The target is a LysR family transcriptional regulator from Holdemanella, and the sequence used here may cover just one domain of it. The site consists mainly of helical surface, together with neighboring strand and loop residues.

Target sequence: MNLTKYDVFFKVLETKTISQAAKELGYSQSAVSQTIKSLEEELEATLFIRQKSGVILSKDGHAYLPYLKSVQASLANLRTKKQEMKGLDQAILRIGTFTSISRHLLPSLMKEFIEMYNLNCIKVNIQILNNNY

Starting binder, a nanobody (VHH): QVQLQESGGGLVQSGGSLRLSCAASRNYVISGVVGWYRQAPGNQRELVASIDLFDRTNYVDSVKGRFTISRDIAENTVYLQMNSLNPEDTAVYYCKGELLDDDKLDDYWGKGTQVTVSS

Here is the predicted structure of the unmutated complex.
């Protein structure tokens, strides 16, 4: 999964060092540092202050923090919705069926359920069809 | 000079509520973990609740479900909502915070605010 510059920002904030953030993200220290610099350039502000033992959030970083939290929360919601959409793609509807139409349609039903289930299309199947003859 | 100032203490009846505030002075930003501590007469000062920059909270067992710590970054203030108070909660309450002054981060204590819960 692609990490955003906001994911990197919050990992650095949590670990308080570039090196530990890089380790936890699976990135090089250079990649983490460049990502933070890119965010700082975009905001025209210094977000982290270098210290002997790592970094701390600057006053400008504190001013931006509520807004960065809001962005990160929205990204988390988007990712959650993405997973919900995948779950719906894998949902299968057990259709009660009757009669010879049902028997003839089992192979087609597998085709349609593969479409509904594995391709993404959910429009299917609430329409349980069980019409009486 | 006071870098952290508590307020909101006072006398309250058992079962009542109080909301404590801990505000940093204008030259400082609450930049790290902030904790509320309390000290009853004859006891050591004990941690009651803490909150970090990610709004992750911790509580001592005796206050879980009754107390809520929160922070307002824009107001540079941390709060302790204390509900269902009982006489055992009577103490001086102190906040301790990591504050940023220019580019230096240090720990500071407030002067304390008295909370007295009558039976």
């Amino acid at each position: 999964m692609n990490l955003t510059k906001y994911d990197v920002f919050f990992k650095v904030l949590e670990t308080k060092t570039i090196s530990q953030a890089a380790k936890e993200l699976g990135y090089s220290q250079s990649a983490v540092s460049q990502t933070i610099k890119s965010l700082e350039e975009e905001l025209e502000a210094t977000l982290f202050i270098r210290q002997k033992s790592g970094v701390i959030l600057s006053k400008d970083g504190h001013a931006y923090l509520p807004y960065l939290k809001s962005v990160q929360a929205s990204l988390a919601n988007l990712r959650t919705k993405k997973q919900e959409m995948k779950g719906l793609d894998q949902a299968i509807l057990r259709i009660g069926t009757f009669t010879s139409i049902s028997r003839h349609l089992l192979p087609s039903l597998m085709k349609e359920f593969i479409e509904m289930y594995n391709l993404n299309c959910i429009k299917v199947n609430i329409q349980i069809l069980n019409n009486n003859y | 000079q006071v870098q952290l100032q508590e307020s909101g203490g006072g006398l309250v009846q058992s079962g009542g509520s109080l909301r404590l505030s801990c505000a940093a002075s204008r030259n400082y930003v609450i930049s790290g973990v902030v904790g509320w501590y309390r000290q009853a007469p004859g006891n050591q000062r004990e941690l009651v609740a803490s909150i970090d920059l990610f709004d992750r909270t911790n509580y001592v067992d005796s206050v879980k479900g009754r107390f809520t710590i929160s922070r307002d970054i824009a107001e540079n203030t941390v709060y302790l909502q204390m509900n269902s108070l009982n006489p055992e909660d009577t103490a001086v309450y102190y906040c301790k915070g990591e504050l940023l002054d220019d580019d230096k981060l240090d720990d500071y204590w407030g002067k304390g605010t008295q909370v007295t819960v009558s039976s």

All structures and outcomes described here came from computation, and none from measurement. Residues are numbered sequentially along each chain, not by an antibody scheme.

In the starting model, the binder's CDR1 lay against target Lys59 and His62. In CDR2, Leu53 and Phe54 packed against the target's helices, while Asp55 and Arg56 formed salt bridges with target Lys69 and Glu14, respectively. Framework Ile73 rested on target Leu65 and Pro66, and CDR3 reached the strands and loops. Each step was made on the best design so far, called the reference, and compared with it.

The first step changed aspartate 102 to asparagine and left predicted binding about the same. Either side chain at this CDR3 position only grazed target Ile49 and Lys59, which suggests that the negative charge contributed little despite the nearby lysine. The starting design remained the reference.

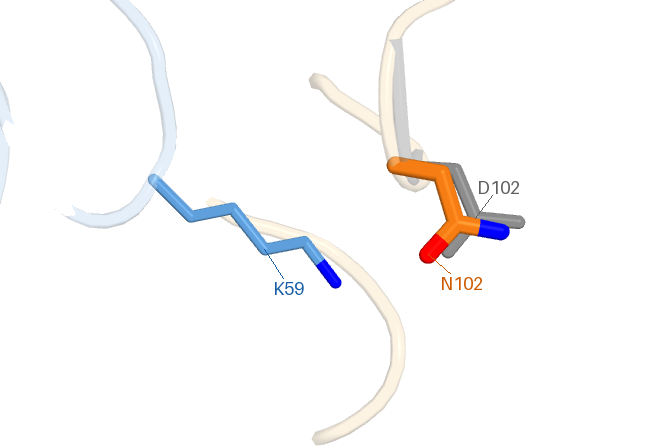
Aspartate 102 to asparagine, with the old side chain in gray, the new one in orange and target Lys59 in blue. Each close-up shows one of several predicted models, with close polar atoms joined by dashes; some don't hold up in repeat predictions, and the text doesn't count them.

Changing isoleucine 30 to tyrosine together with leucine 100 to glutamine gave a predicted loss. Ile30 in CDR1 had only brushed target His62, whereas Leu100 in CDR3 had packed against target Ser58 and Lys59. The variant could not be placed reliably on the target. Added bulk at 30 or added polarity at 100 could have been responsible, and neither change was kept.

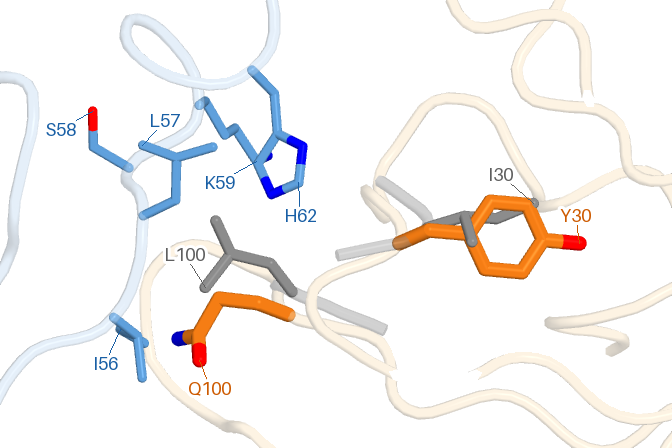
Isoleucine 30 to tyrosine and leucine 100 to glutamine, overlaid on the reference pose near target Ser58, Lys59 and His62.

The next step paired phenylalanine 54 to aspartate with leucine 105 to isoleucine, and was predicted to weaken binding. Phe54 had covered target Phe10, Leu13 and Glu14, and Leu105 in CDR3 had leaned on target Ile56. A carboxylate would plausibly be unwelcome on a hydrophobic patch beside a glutamate, but the variant's pose was uncertain and the two effects could not be separated. Both changes were dropped.

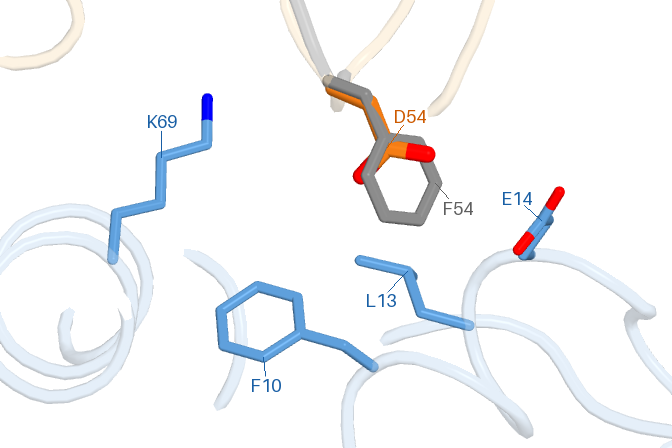
Phenylalanine 54 to aspartate, overlaid on the reference pose with target Phe10, Leu13, Glu14 and Lys69.

Changing phenylalanine 54 to leucine produced a better predicted binder. The leucine met target Phe10, Leu13 and Glu14, just as the ring had. Since the partners were unchanged, the reason can only be inferred: a smaller, more flexible hydrophobic side chain may have fitted this surface more comfortably. The Leu54 design became the reference.

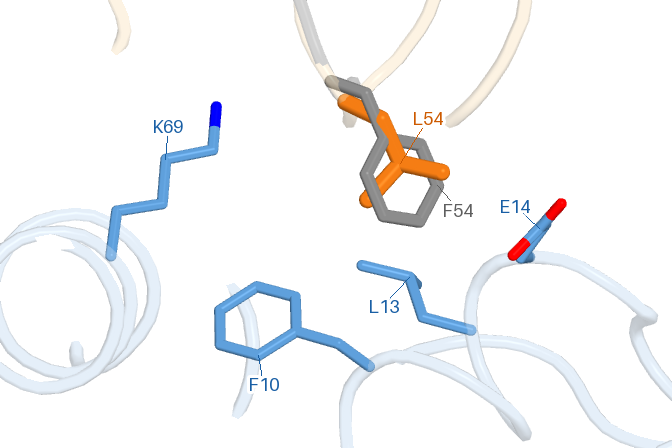
Phenylalanine 54 to leucine, with target Phe10, Leu13, Glu14 and Lys69.

Valine 29 to isoleucine, in CDR1, was computed to be roughly neutral. One carbon larger, isoleucine lay against target Lys59 and His62 as valine had, while binder Leu53 lost contact with target Leu65. The extra carbon found no new partner, and the reference stayed as it was.

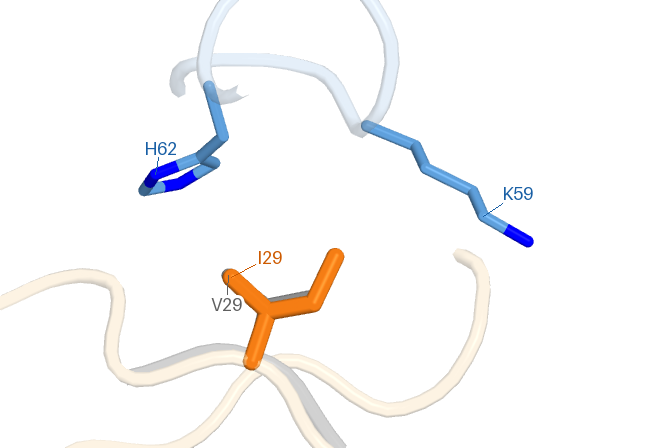
Valine 29 to isoleucine, with target Lys59 and His62.

Changing aspartate 107 to glutamate made no appreciable difference to expected affinity. This CDR3 position had no lasting contact with the target in either form, and its charge was preserved. A backbone hydrogen bond appeared between binder Ile30 and target His62 without evident benefit, and the change was not adopted.

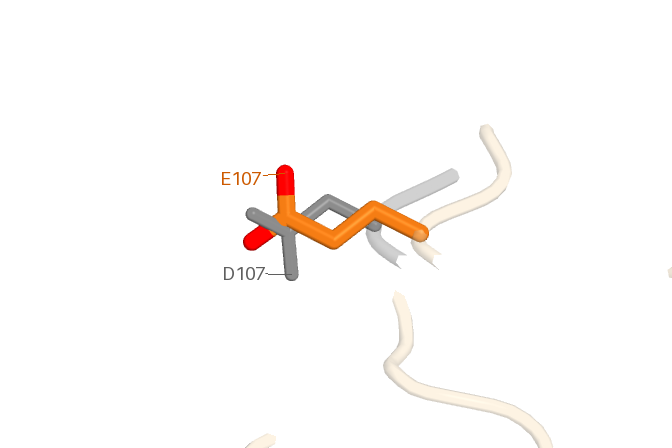
Aspartate 107 to glutamate, with no target residue near enough to be shown.

Glutamate 98 to proline was computed to be unfavorable. Glu98, at the base of CDR3, had made no stable contact with the target, so its contacts do not explain the result. Proline restricts the backbone and may have altered the loop's shape, but there was no dependable pose in which to check this. The reference kept its glutamate.

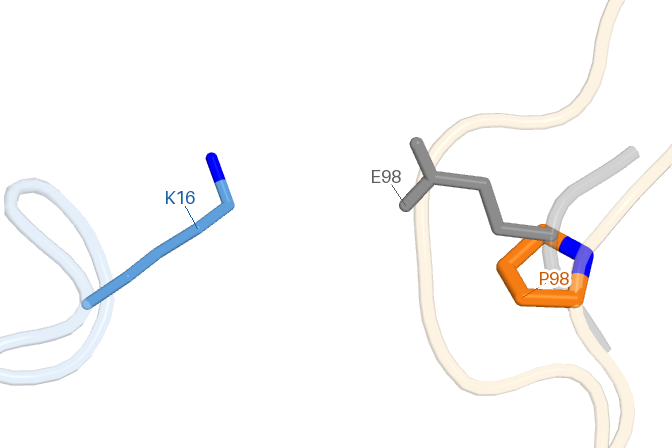
Glutamate 98 to proline, with target Lys16.

Changing leucine 53 to tryptophan brought a large predicted loss. Leu53 had nestled among target Leu13, His62 and Leu65 and made a backbone hydrogen bond to target Lys69. No convincing complex emerged with tryptophan, whose double ring was probably too large for that space, and the change was discarded.

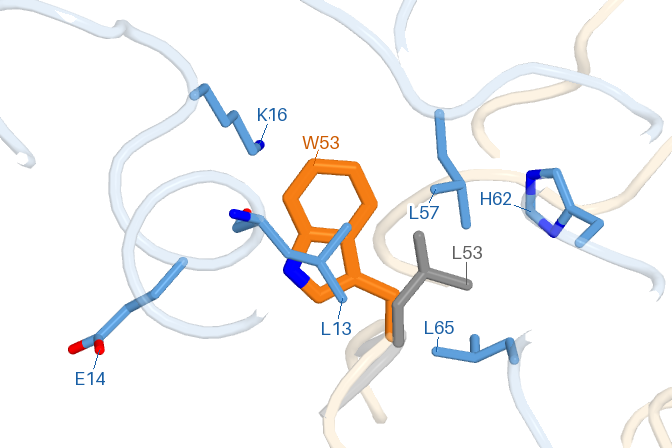
Leucine 53 to tryptophan, overlaid on the reference pose with target Leu13, Leu57, His62 and Leu65.

Leucine 53 to arginine was expected to reduce affinity sharply, and it too left the binding pose unresolved. Arginine would bring a long, charged side chain among the target's leucines. Taken with the tryptophan result, this suggests that the position needed a nonpolar residue of moderate size. Leu53 was retained.

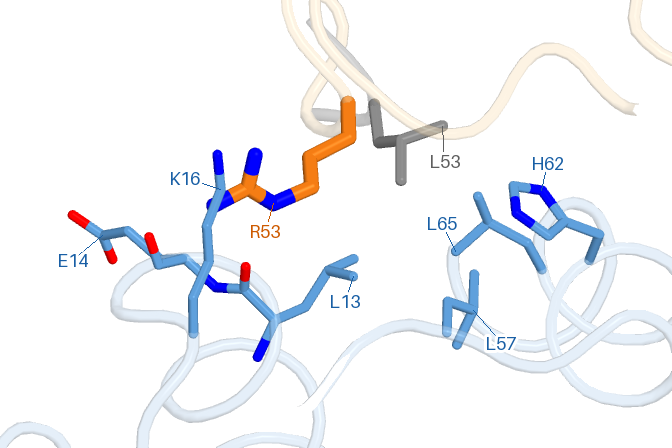
Leucine 53 to arginine, overlaid on the reference pose with target Leu13, Leu57, His62 and Leu65.

Another step combined valine 29 to isoleucine with aspartate 101 to lysine, for a predicted gain. Ile29 kept valine's contacts with target Lys59 and His62, and binder Leu53 again slipped away from target Leu65. Position 101, in CDR3, had no steady partner on the target before or after. Because Ile29 alone had been neutral, the gain seems to have required Lys101, by itself or in combination. Reversing a charge in this very acidic loop may have eased repulsion within it, though the contacts offer no explanation. Both changes joined Leu54 in the new reference.

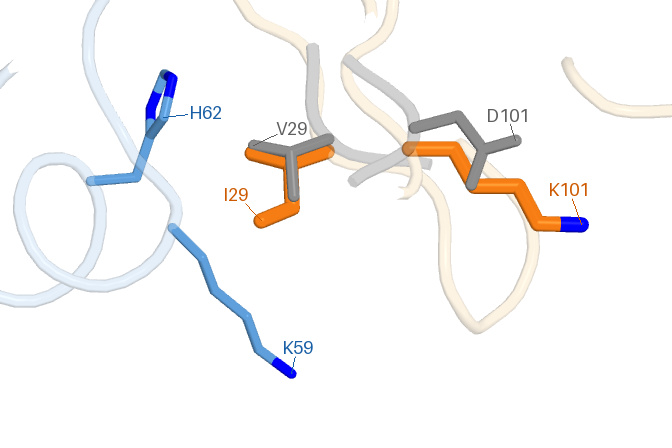
Valine 29 to isoleucine and aspartate 101 to lysine, with target Lys59 and His62.

Aspartate 103 to proline was predicted to weaken binding greatly. Asp103 in CDR3 had rested against target Ile49, and the variant had no trustworthy placement. Proline lacks a backbone amide hydrogen and allows few conformations, so it may have distorted the loop where it met the target's strand. It was not carried forward.

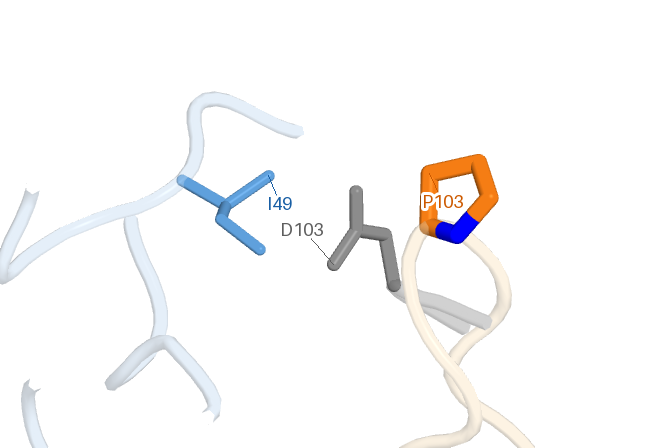
Aspartate 103 to proline, with target Ile49.

Changing leucine 54 to isoleucine along with aspartate 103 to tryptophan made a much poorer predicted binder. Leu54 had packed against target Phe10, Leu13 and Glu14, and Asp103 against target Ile49, but the new pose was too uncertain to interpret. Branching next to the backbone at 54, a bulky ring at 103, or both could have spoiled the fit. The reference was unchanged.

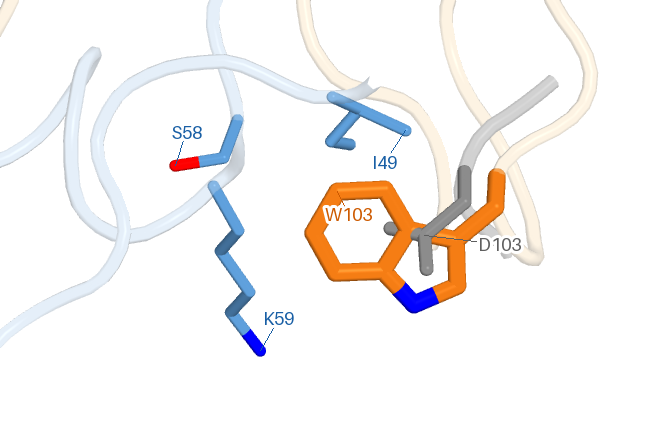
Aspartate 103 to tryptophan, overlaid on the reference pose with target Ile49, Ser58 and Lys59.

Aspartate 55 to phenylalanine was computed to be strongly unfavorable. The ring still touched target Lys69, but the salt bridge was gone. Binder Leu53 also lost its backbone hydrogen bond to that lysine, although it regained contact with target Leu65. Nonpolar packing apparently could not replace the polar partners of the lysine's charged tip, and Asp55 stayed.

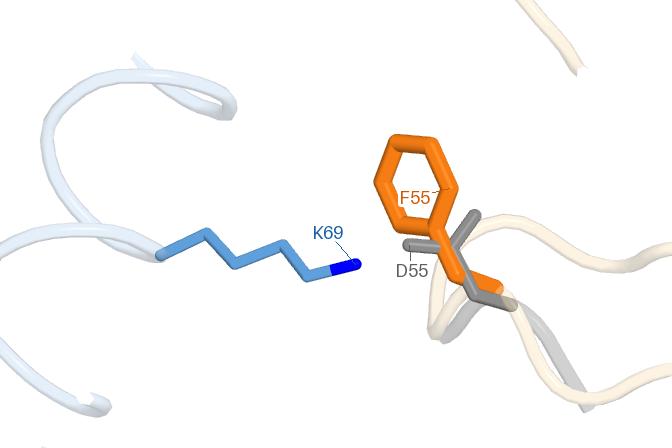
Aspartate 55 to phenylalanine, with target Lys69.

Changing leucine 100 to serine was expected to reduce affinity. Leucine had lain against target Ser58, whereas the short serine held no consistent contact, and binder Ser31 stopped packing against target His62. The position seems to have needed leucine's reach and nonpolar surface, which would also fit the earlier paired change involving glutamine. The serine was set aside.

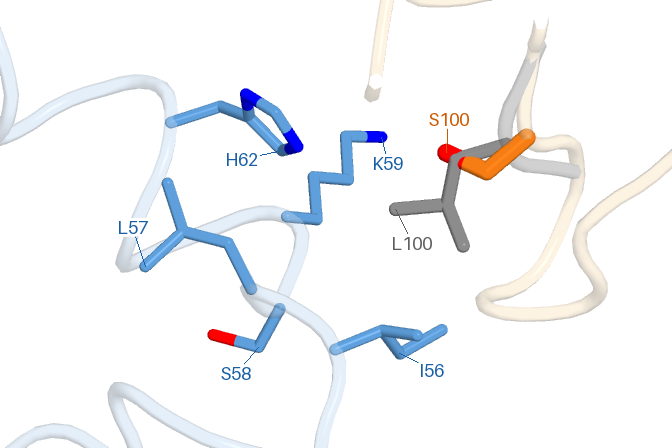
Leucine 100 to serine, with target Ile56, Leu57, Ser58, Lys59 and His62.

Glutamate 98 to proline was then tried on the current reference, and gave a large predicted gain. Neither residue engaged the target steadily, but binder Leu53 shifted its packing from target His62 to Leu65. The same change had been a predicted loss before Ile29 and Lys101 were present, so its effect depended on the surrounding sequence. Perhaps proline's constraint favored a useful CDR3 shape only in the altered binder, although the contacts do not establish this. Pro98 entered the reference.

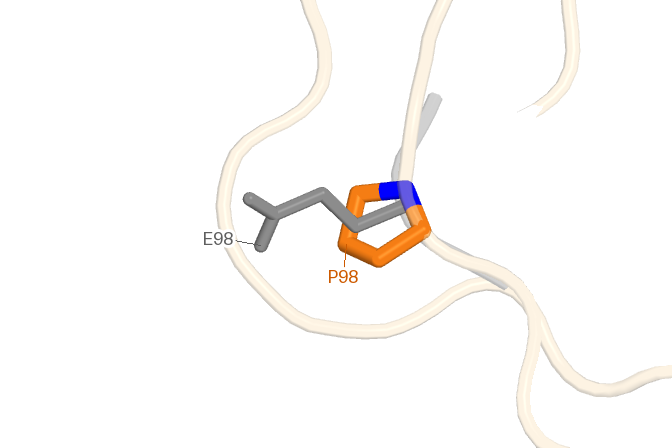
Glutamate 98 to proline, with no target residue near enough to be shown.

Threonine 57 to alanine left predicted affinity essentially level. Neither side chain at this CDR2 position made a persistent contact, so trimming the threonine probably took nothing from the interface. The reference kept Thr57.

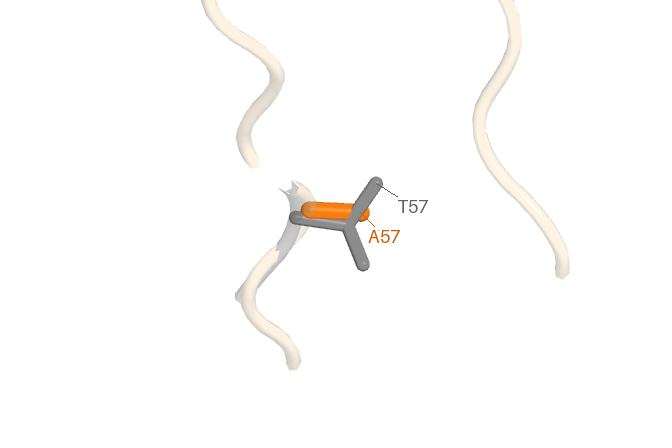
Threonine 57 to alanine, with no target residue close enough to appear.

Changing arginine 56 to asparagine was also computed to be about neutral. The salt bridge to target Glu14 disappeared, and asparagine found no replacement. A salt bridge can contribute little when water solvates the separated charges nearly as well, which may have been the case here. Arg56 remained in the reference.

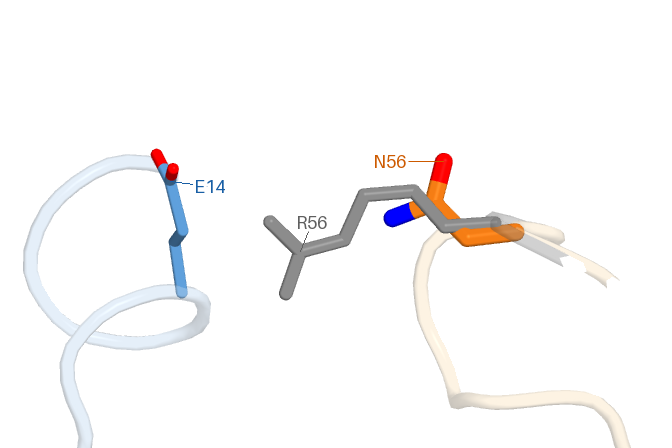
Arginine 56 to asparagine, with target Glu14.

Leucine 105 to valine was predicted to weaken binding. Valine still touched target Ile56, and binder Leu53 recovered its contact with target His62, so the contacts alone do not account for the loss. The shorter, beta-branched side chain may have packed less snugly. The change was not kept.

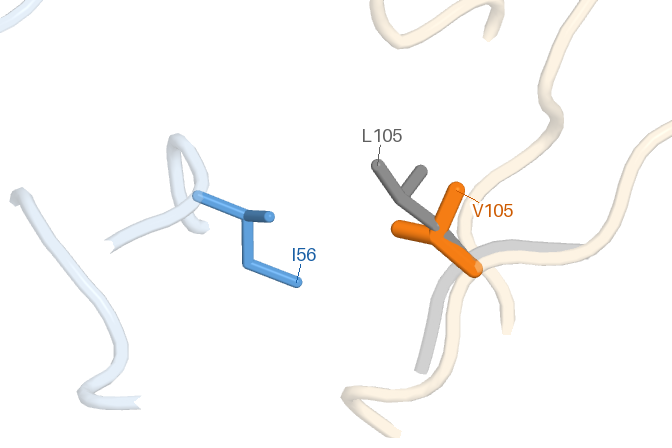
Leucine 105 to valine, with target Ile56.

The best design overall carried valine 29 to isoleucine, phenylalanine 54 to leucine, glutamate 98 to proline and aspartate 101 to lysine. It was a far better predicted binder than the starting nanobody, and its interface was modelled with confidence.

Final sequence: QVQLQESGGGLVQSGGSLRLSCAASRNYIISGVVGWYRQAPGNQRELVASIDLLDRTNYVDSVKGRFTISRDIAENTVYLQMNSLNPEDTAVYYCKGPLLKDDKLDDYWGKGTQVTVSS

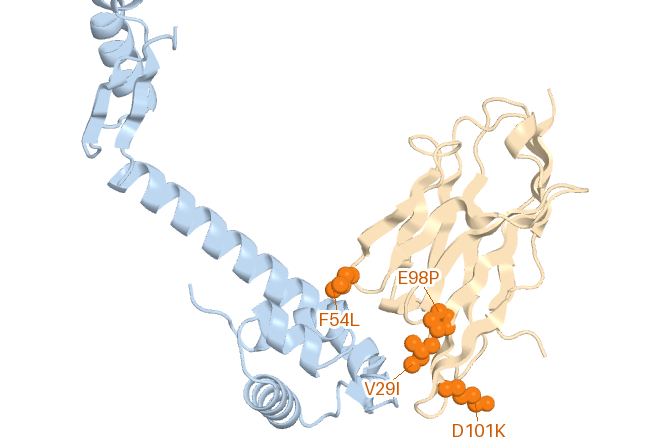
The whole final complex, with the target in pale blue, the binder in pale orange and the side chains that differ from the start as orange spheres.

Against this target, the predictions favor medium-sized hydrophobic side chains in CDR2: leucine at 53 against target Leu13, Leu57 and Leu65, and leucine at 54 against target Phe10, Leu13 and Glu14. Beside them, they favor aspartate at 55 to pair with target Lys69, whereas the salt bridge from binder Arg56 appeared dispensable. In CDR3, they favor leucine at 100 against target Ser58 and Lys59, aspartate at 103 against target Ile49, and leucine at 105 against target Ile56. The interface is completed by valine or isoleucine at binder position 29, on target Lys59 and His62, and by binder Ser31 and Ile73, neither of which was varied.

The predictions argue against a very bulky or charged residue at 53, an aromatic ring in place of the acid at 55, proline at 103, and shorter side chains at 100 or 105. Away from direct contact with the target, they favor Lys101 in the company of Ile29, and they favored proline at 98 only once that pair was in place.